# Single changes to a minibinder against sarcosine oxidase subunit gamma

The starting design was a 79-residue minibinder that lay with its first and third helices against sarcosine oxidase subunit gamma from Rhodobacterales. All structures and binding outcomes described here were computed from models of the complex, and none was measured.

Target sequence: MTRYDVTITRLPLRALFEMRGALPGDAGLPPPPAPLRLTQAGDRVLAMTGPARWLLMAPLAQEETLERALPEAVALSDTLTFFAITGLGAGQIMAVASPLDLHASAFPEDGCAFTEAFGIRALVRRLPGGFEIGVDASHADWFAAMLDRVAGCA

Starting binder sequence: MSDRERLFEVYFEAAEELAEFIEENPDLTEEELMEEYNKIAEKLREKLLSPEFEELGVSEELIEKFQRSLYNYMRFEKN

Backbone model:
Amino acid sequence: MTRYDVTITRLPLRALFEMRGALPGDAGLPPPPAPLRLTQAGDRVLAMTGPARWLLMAPLAQEETLERALPEAVALSDTLTFFAITGLGAGQIMAVASPLDLHASAFPEDGCAFTEAFGIRALVRRLPGGFEIGVDASHADWFAAMLDRVAGCA
Amino acid sequence: MSDRERLFEVYFEAAEELAEFIEENPDLTEEELMEEYNKIAEKLREKLLSPEFEELGVSEELIEKFQRSLYNYMRFEKN
Repeated sequence: MTRYDVTITRLPLRALFEMRGALPGDAGLPPPPAPLRLTQAGDRVLAMTGPARWLLMAPLAQEETLERALPEAVALSDTLTFFAITGLGAGQIMAVASPLDLHASAFPEDGCAFTEAFGIRALVRRLPGGFEIGVDASHADWFAAMLDRVAGCA
Repeated sequence: MSDRERLFEVYFEAAEELAEFIEENPDLTEEELMEEYNKIAEKLREKLLSPEFEELGVSEELIEKFQRSLYNYMRFEKN
């Protein structure tokens, strides 16, 4: 019996690149985001995850093009598995999972941050009606089971 | 059951106890809610520091993270 009204979806693999030091100025990236925020241009998302540290996300089909355009970036595309958690109970699920304050007053619509979820490193951003969470691919099956456990689906 | 799962089960029980209290008491004042939160949060801490979990060496940092999660959960559940 489901305790919360949520849908949990494992998302397709995506192109993922880490950049450090400086952003290239002519690579067709989204505008530079503020710290712990993201910007978007088309289907590309750029987050500033720490001082002089950025993460670019894009559809997997763009990986080769972006790799050539960003020779100093580190390709991480197969290292994270992403889940979408949507529905009226999404906030409750996330609050059980993570110590990060995800209320709208503390985590804005363009918020994007690494945190802990169920004790493992997780990248969190907002989605319409919920949250997107990326975790190390080696933990993905376990993480999905923990989400189901908290949602009451297990 | 892994050690991490054992720790999270203790936390899940605390969250469930708080949720049941809120459901059973729809006319709570914020002061009454905070009082019950503090009781459950302290019980959670005592359990994690008990002989049952001594071999895991549960840190103050981990306890504070669980208590913060429980507080955030309370805010979502009340609203």

On helix 1, binder F8, Y11 and F12 covered a nonpolar surface formed by target V96, F118, M146 and V150. Beside them, binder R4 and E5 made hydrogen bonds to the target, and E9 paired with target R149. Helix 3 ran from a salt bridge between binder K65 and target E116, along the target loop from S98 to H103, to the target helix bearing G91, Q92 and A95.

Each design carried one change and was compared with the reference, meaning the best design up to that point. The starting design was the first reference.

## 1. F76->V

Binder F76, on helix 3, rested against target G91, Q92, A95 and H103. When F76->V was applied, predicted binding went down, and the reference was retained. The variant could not be placed reliably on the target. Valine is short and branched, and probably could not reach across the surface that the ring had covered.

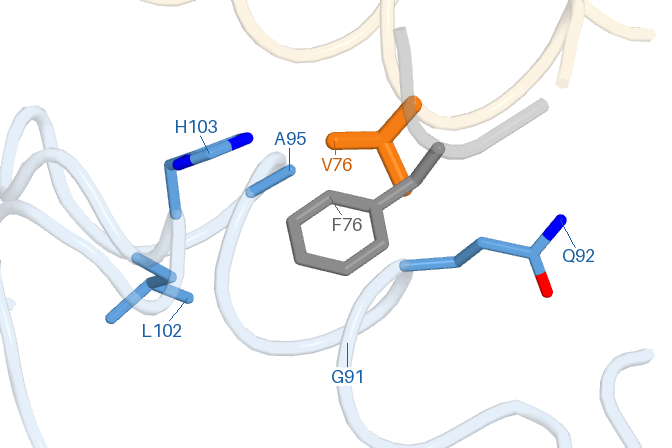
Binder F76->V is shown near target G91, Q92, A95 and H103, with the old side chain in gray, the new one in orange and target residues in blue. Throughout, dashed lines are the polar contacts of just the one model drawn; a bond that most other predictions lack is treated as absent in the text.

## 2. Y73->F

Binder Y73, on helix 3, lay against target Y4, Q92 and V96 and formed a hydrogen bond with Y4. The sequence containing Y73->F was predicted to bind far more tightly and became the reference. Phenylalanine gave up the hydrogen bond but kept the same packing partners. The site may suit a wholly nonpolar ring, since a partly buried hydroxyl can cost more in lost hydration than its hydrogen bond returns.

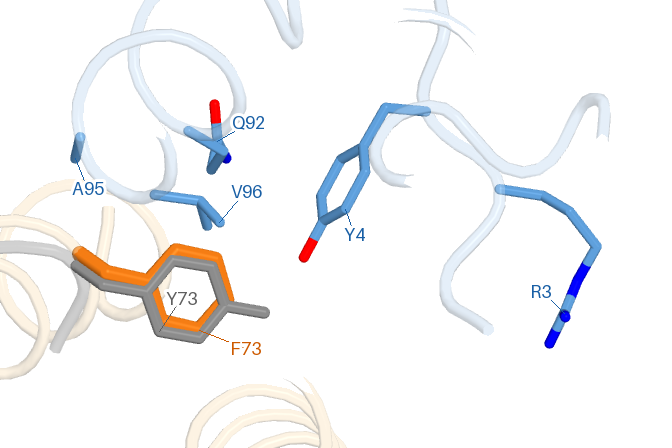
Binder Y73->F is shown with target Y4, Q92, A95 and V96.

## 3. F12->Y

Binder F12, on helix 1, sat among target V96, F118, M146, R149 and V150. With F12->Y, predicted binding suffered greatly, and the change was dropped. The tyrosine contacted only target M1 and V150, and binder Y11 lost the hydrogen bond it made in the reference to the backbone of target V96. The largely hydrophobic site probably could not accommodate a hydroxyl, forcing the ring out of position.

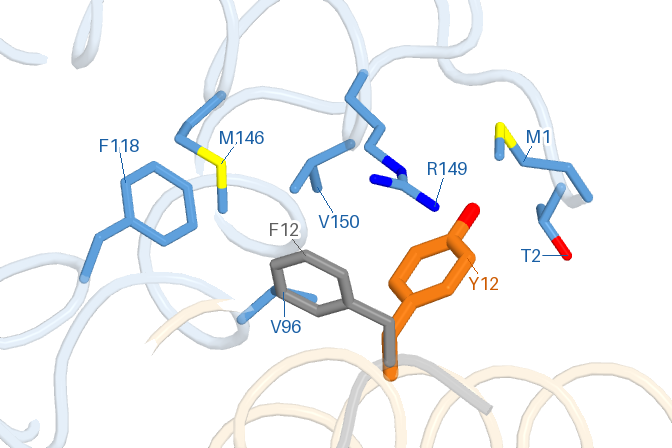
Binder F12->Y is shown with target M1, V96, F118, M146, R149 and V150.

## 4. F76->W

In the reference, binder F76 contacted target G91, Q92, A95, L102 and H103, and its backbone formed a hydrogen bond with H103. When F76->W was applied, predicted binding stayed about flat, so phenylalanine was kept. Tryptophan packed against target G91, Q92 and H103 and hydrogen-bonded to H103, but no longer met A95 or L102. Its broad aromatic face apparently made up for those losses without adding any advantage.

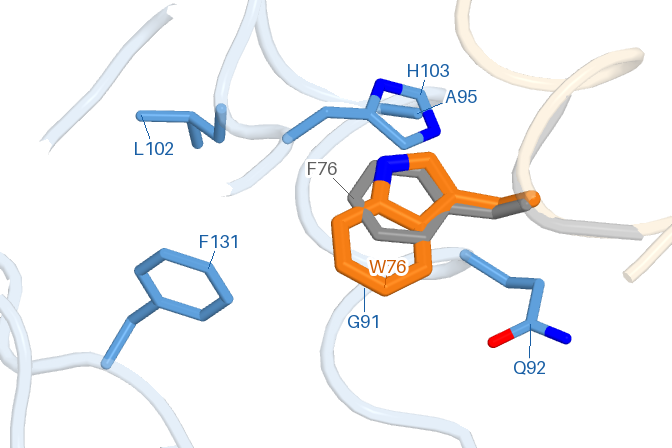
Binder F76->W is shown with target G91, Q92, A95, L102 and H103.

## 5. R68->K

Binder R68, on helix 3, leaned on target P99. The sequence containing R68->K was predicted to bind with essentially unchanged tightness, and the reference stood. Lysine made the same contact. Both residues offer an aliphatic stem and a positive charge, which suggests that arginine's guanidinium group had no special role here.

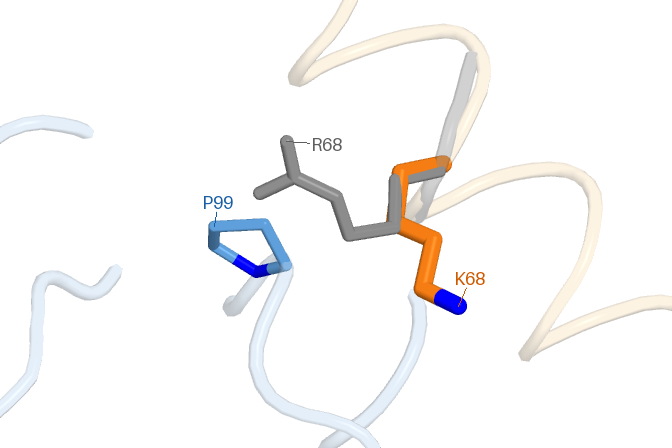
Binder R68->K is shown with target P99.

## 6. F73->W

Binder F73 was in contact with target Y4, Q92 and V96. With F73->W, modelled binding suffered badly, and phenylalanine was retained. Tryptophan still met Q92 and V96, but exchanged packing against Y4 for a hydrogen bond to it. Tyrosine and tryptophan thus both formed that bond, and both fell well behind phenylalanine. The position appeared to reward a compact nonpolar ring over extra bulk or a polar group.

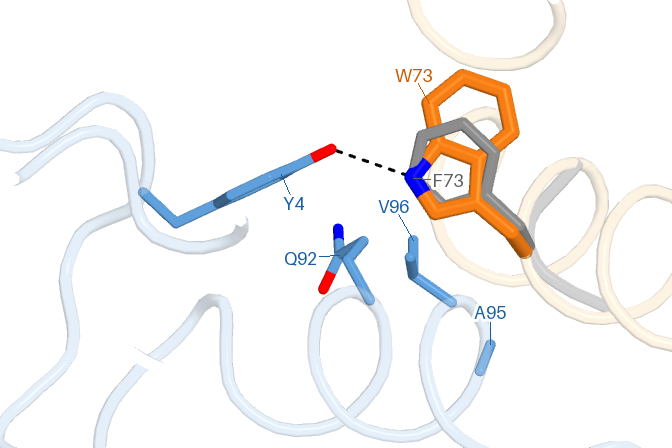
Binder F73->W is shown with target Y4, Q92, A95 and V96.

## 7. F76->N

The ring of binder F76 spanned the space between the target helix at G91, Q92 and A95 and the target loop at L102 and H103. When F76->N was applied, predicted binding fell steeply, and the change was discarded. No dependable binding arrangement emerged. Asparagine is small and polar, and probably supplied neither the reach nor the hydrophobic surface of the ring.

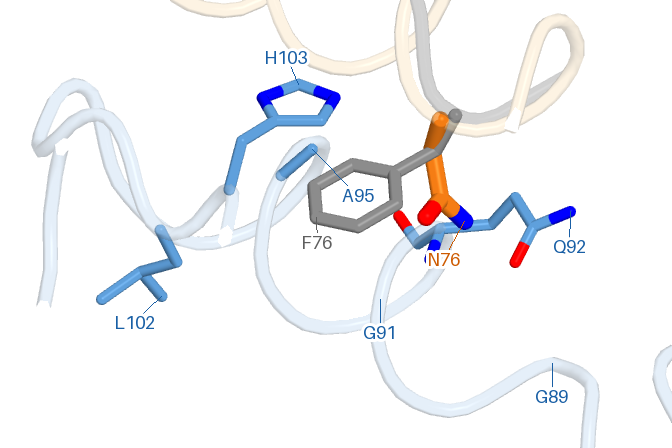
Binder F76->N is laid onto the reference pose beside target G91, Q92, A95, L102 and H103.

## 8. R75->E

Binder R75, on helix 3, formed a salt bridge with target D101, and both packed against and hydrogen-bonded to target H103. The sequence containing R75->E was predicted to bind far more loosely and was set aside. Its position on the target was uncertain. Reversing the charge would be expected to remove the salt bridge and bring a carboxylate close to the negatively charged D101.

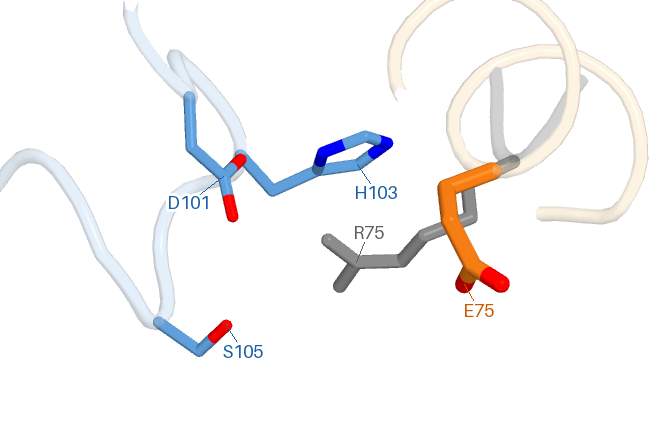
Binder R75->E is laid onto the reference pose beside target D101, H103 and S105.

## 9. F76->Y

Binder F76 touched target L102 and H103 as well as G91, Q92 and A95. With F76->Y, predicted binding suffered severely, and the reference was kept. Tyrosine stayed against G91, Q92 and A95 and formed a hydrogen bond to the backbone of L102, but lost the packing against L102 and H103. Binder R75 also lost its hydrogen bond to target H103. Since the larger tryptophan was tolerated, the likely cause was the placement of the hydroxyl rather than size alone.

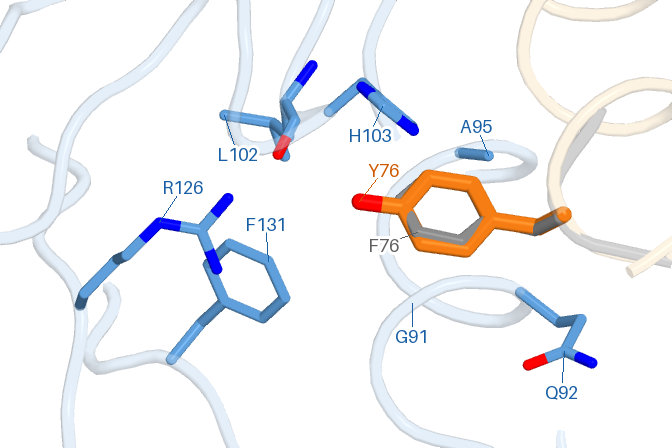
Binder F76->Y is shown with target G91, Q92, A95, L102 and H103.

## 10. K65->M

Binder K65, on helix 3, lay against target P99 and formed a salt bridge with target E116. When K65->M was applied, predicted binding went down sharply, so lysine was retained. Methionine preserved the P99 contact but had no charge to offer E116. Elsewhere, binder E16 gained a salt bridge with target R3, and binder R75 lost its hydrogen bond to target H103. Loss of the E116 pairing was the simplest explanation, although the distant shifts may have contributed.

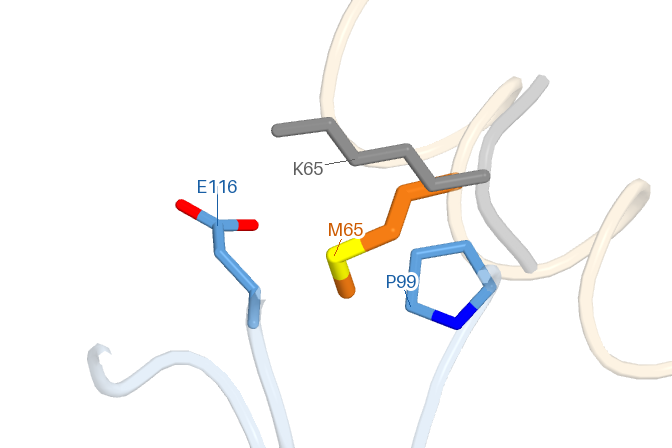
Binder K65->M is shown with target P99 and E116.

## 11. E16->V

Binder E16, on helix 1, contacted target M1 and hydrogen-bonded to its backbone. The sequence containing E16->V was predicted to bind more loosely and was not carried forward. Valine only grazed target R3 and C153. Binder E23 gained a salt bridge with target R3, but binder Y11 lost its bond to the target V96 backbone and binder K65 left target P99. A short nonpolar residue seemed poorly suited to this edge of the interface.

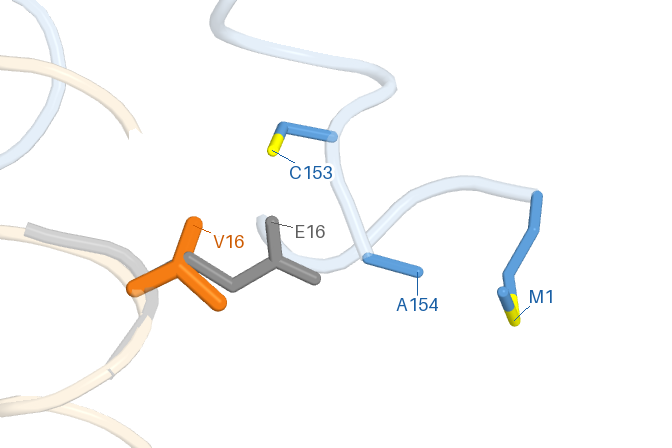
Binder E16->V is shown with target M1, C153 and A154.

## 12. E77->L

Binder E77, on helix 3, sat against target Y4 and shared a hydrogen bond with it. With E77->L, computed binding suffered heavily, and glutamate was kept. The complex could not be modelled with confidence. Leucine cannot hydrogen-bond through its side chain, so target Y4 may have been left without a polar partner.

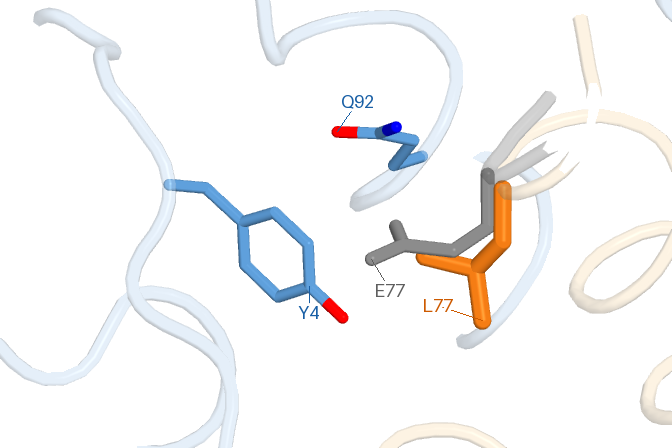
Binder E77->L is shown with target Y4 and Q92.

## 13. R75->N

Binder R75 engaged the target loop at both D101 and H103. When R75->N was applied, predicted binding dropped a long way, and the reference remained. The binder found no well-defined placement. Because neutral asparagine fared poorly as well, charge repulsion was probably not the whole explanation for the glutamate result. Both substitutes lacked arginine's length and positive charge.

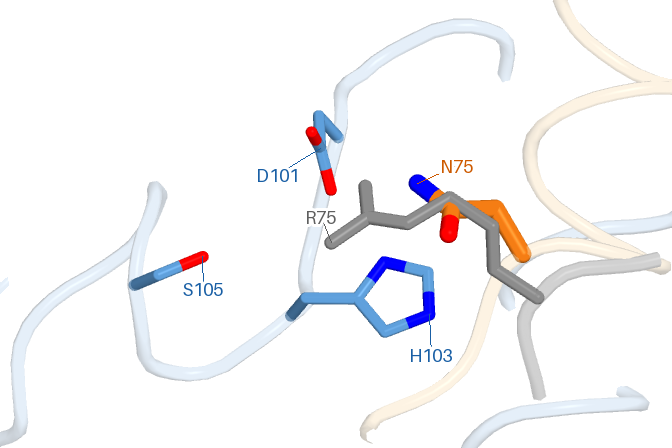
Binder R75->N is laid onto the reference pose beside target D101, H103 and S105.

## 14. Y11->W

Binder Y11, on helix 1, rested on target V96 and formed a hydrogen bond to its backbone. The sequence containing Y11->W was predicted to bind much more loosely and was dropped. The model gave no trustworthy orientation for it. Tryptophan is wider than tyrosine and carries its hydrogen-bond donor elsewhere, so it may have crowded V96 while missing the backbone.

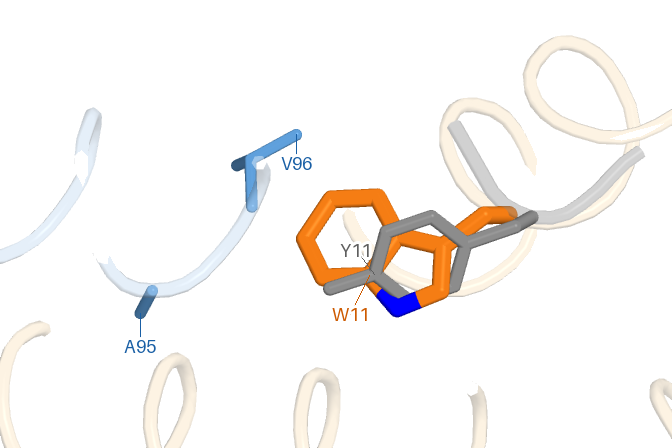
Binder Y11->W is shown with target A95 and V96.

## 15. F76->L

Binder F76 presented a flat ring to target G91, Q92, A95, L102 and H103. With F76->L, predicted binding suffered greatly, and phenylalanine was retained. Where the variant would sit remained unclear. Hydrophobicity alone appeared insufficient: leucine, valine and asparagine all lacked an aromatic face, while tyrosine had one but added a hydroxyl at its tip.

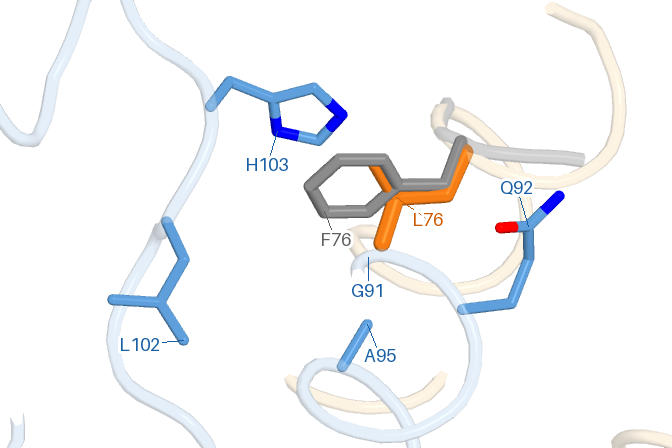
Binder F76->L is laid onto the reference pose beside target G91, Q92, A95, L102 and H103.

## 16. A19->W

Binder A19, on helix 1, made only faint contact with target T2 and Y4. When A19->W was applied, predicted binding went down steeply, and alanine was kept. No convincing complex was obtained, so contacts could not establish the cause. The large indole may have collided with the target's N-terminal segment.

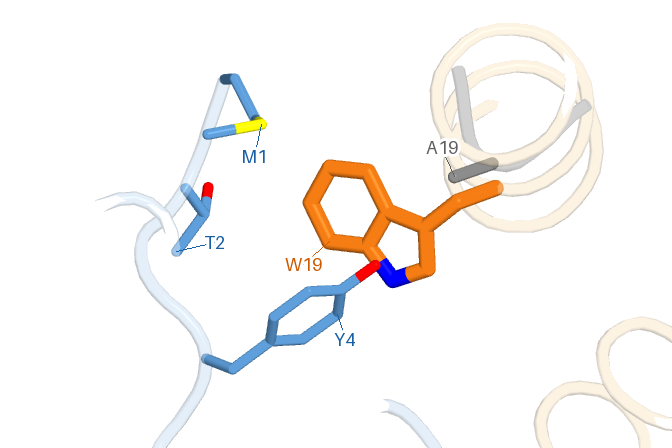
Binder A19->W is shown with target M1, T2 and Y4.

## 17. A15->V

Binder A15, on helix 1, only brushed target V96. The sequence containing A15->V was predicted to bind more tightly and became the reference. Valine packed directly against V96, and binder E77 gained a hydrogen bond to target Q92. The added methyl groups probably filled a small gap beside a nonpolar residue already contacted by binder Y11, F12 and F73.

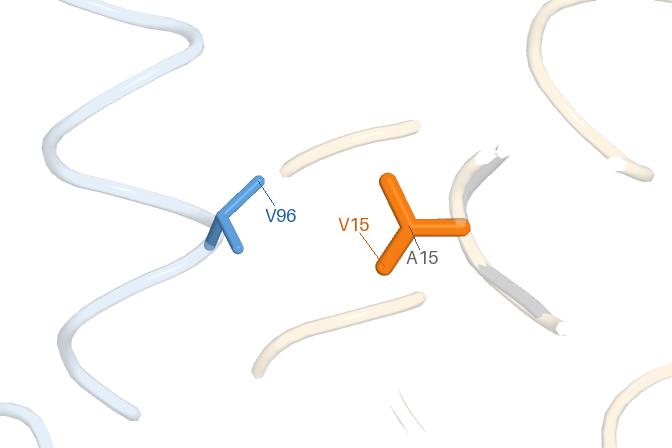
Binder A15->V is shown with target V96.

## The resulting design

The best design combined Y73->F and A15->V. Its predicted binding was far better than that of the starting design, and its interface was modelled with confidence.

Final binder sequence: MSDRERLFEVYFEAVEELAEFIEENPDLTEEELMEEYNKIAEKLREKLLSPEFEELGVSEELIEKFQRSLYNFMRFEKN

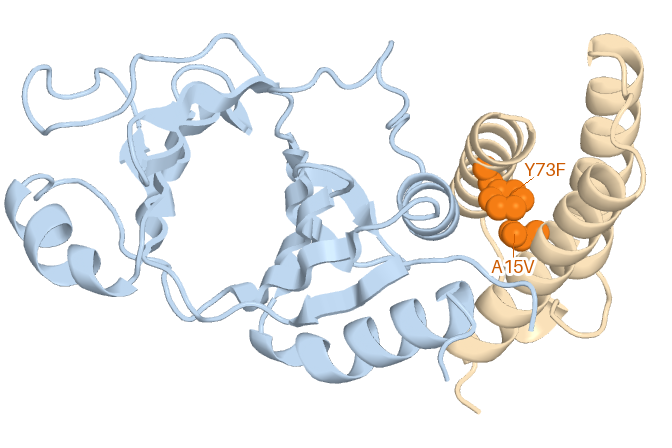
The whole final complex is shown with the target in pale blue, the binder in pale orange and the side chains introduced by Y73->F and A15->V as orange spheres.

## What the predictions favored

The predictions favored close, mainly nonpolar packing around target V96, with phenylalanine at binder positions 12 and 73, valine at 15, and tyrosine at 11 reaching the target backbone. Binder position 76 called for an aromatic face between target G91, Q92 and H103, either phenylalanine or tryptophan.

Around this core, they favored positive charges at binder positions 65 and 75, opposite target E116 and D101. Glutamate was preferred to a nonpolar residue at binder position 77, near target Y4 and Q92, and at 16, which paired with target R149 in the final model. Binder position 68 accepted arginine or lysine. Binder R4, E5, F8, E9, S69 and N72 also contacted the target but were not varied.

The predictions argued against hydroxyl-bearing rings at binder positions 12, 73 and 76, tryptophan at 11, 19 and 73, nonaromatic residues at 76, and removal of the charges at 65 and 75. A hydrogen bond gained at the expense of packing brought no predicted benefit.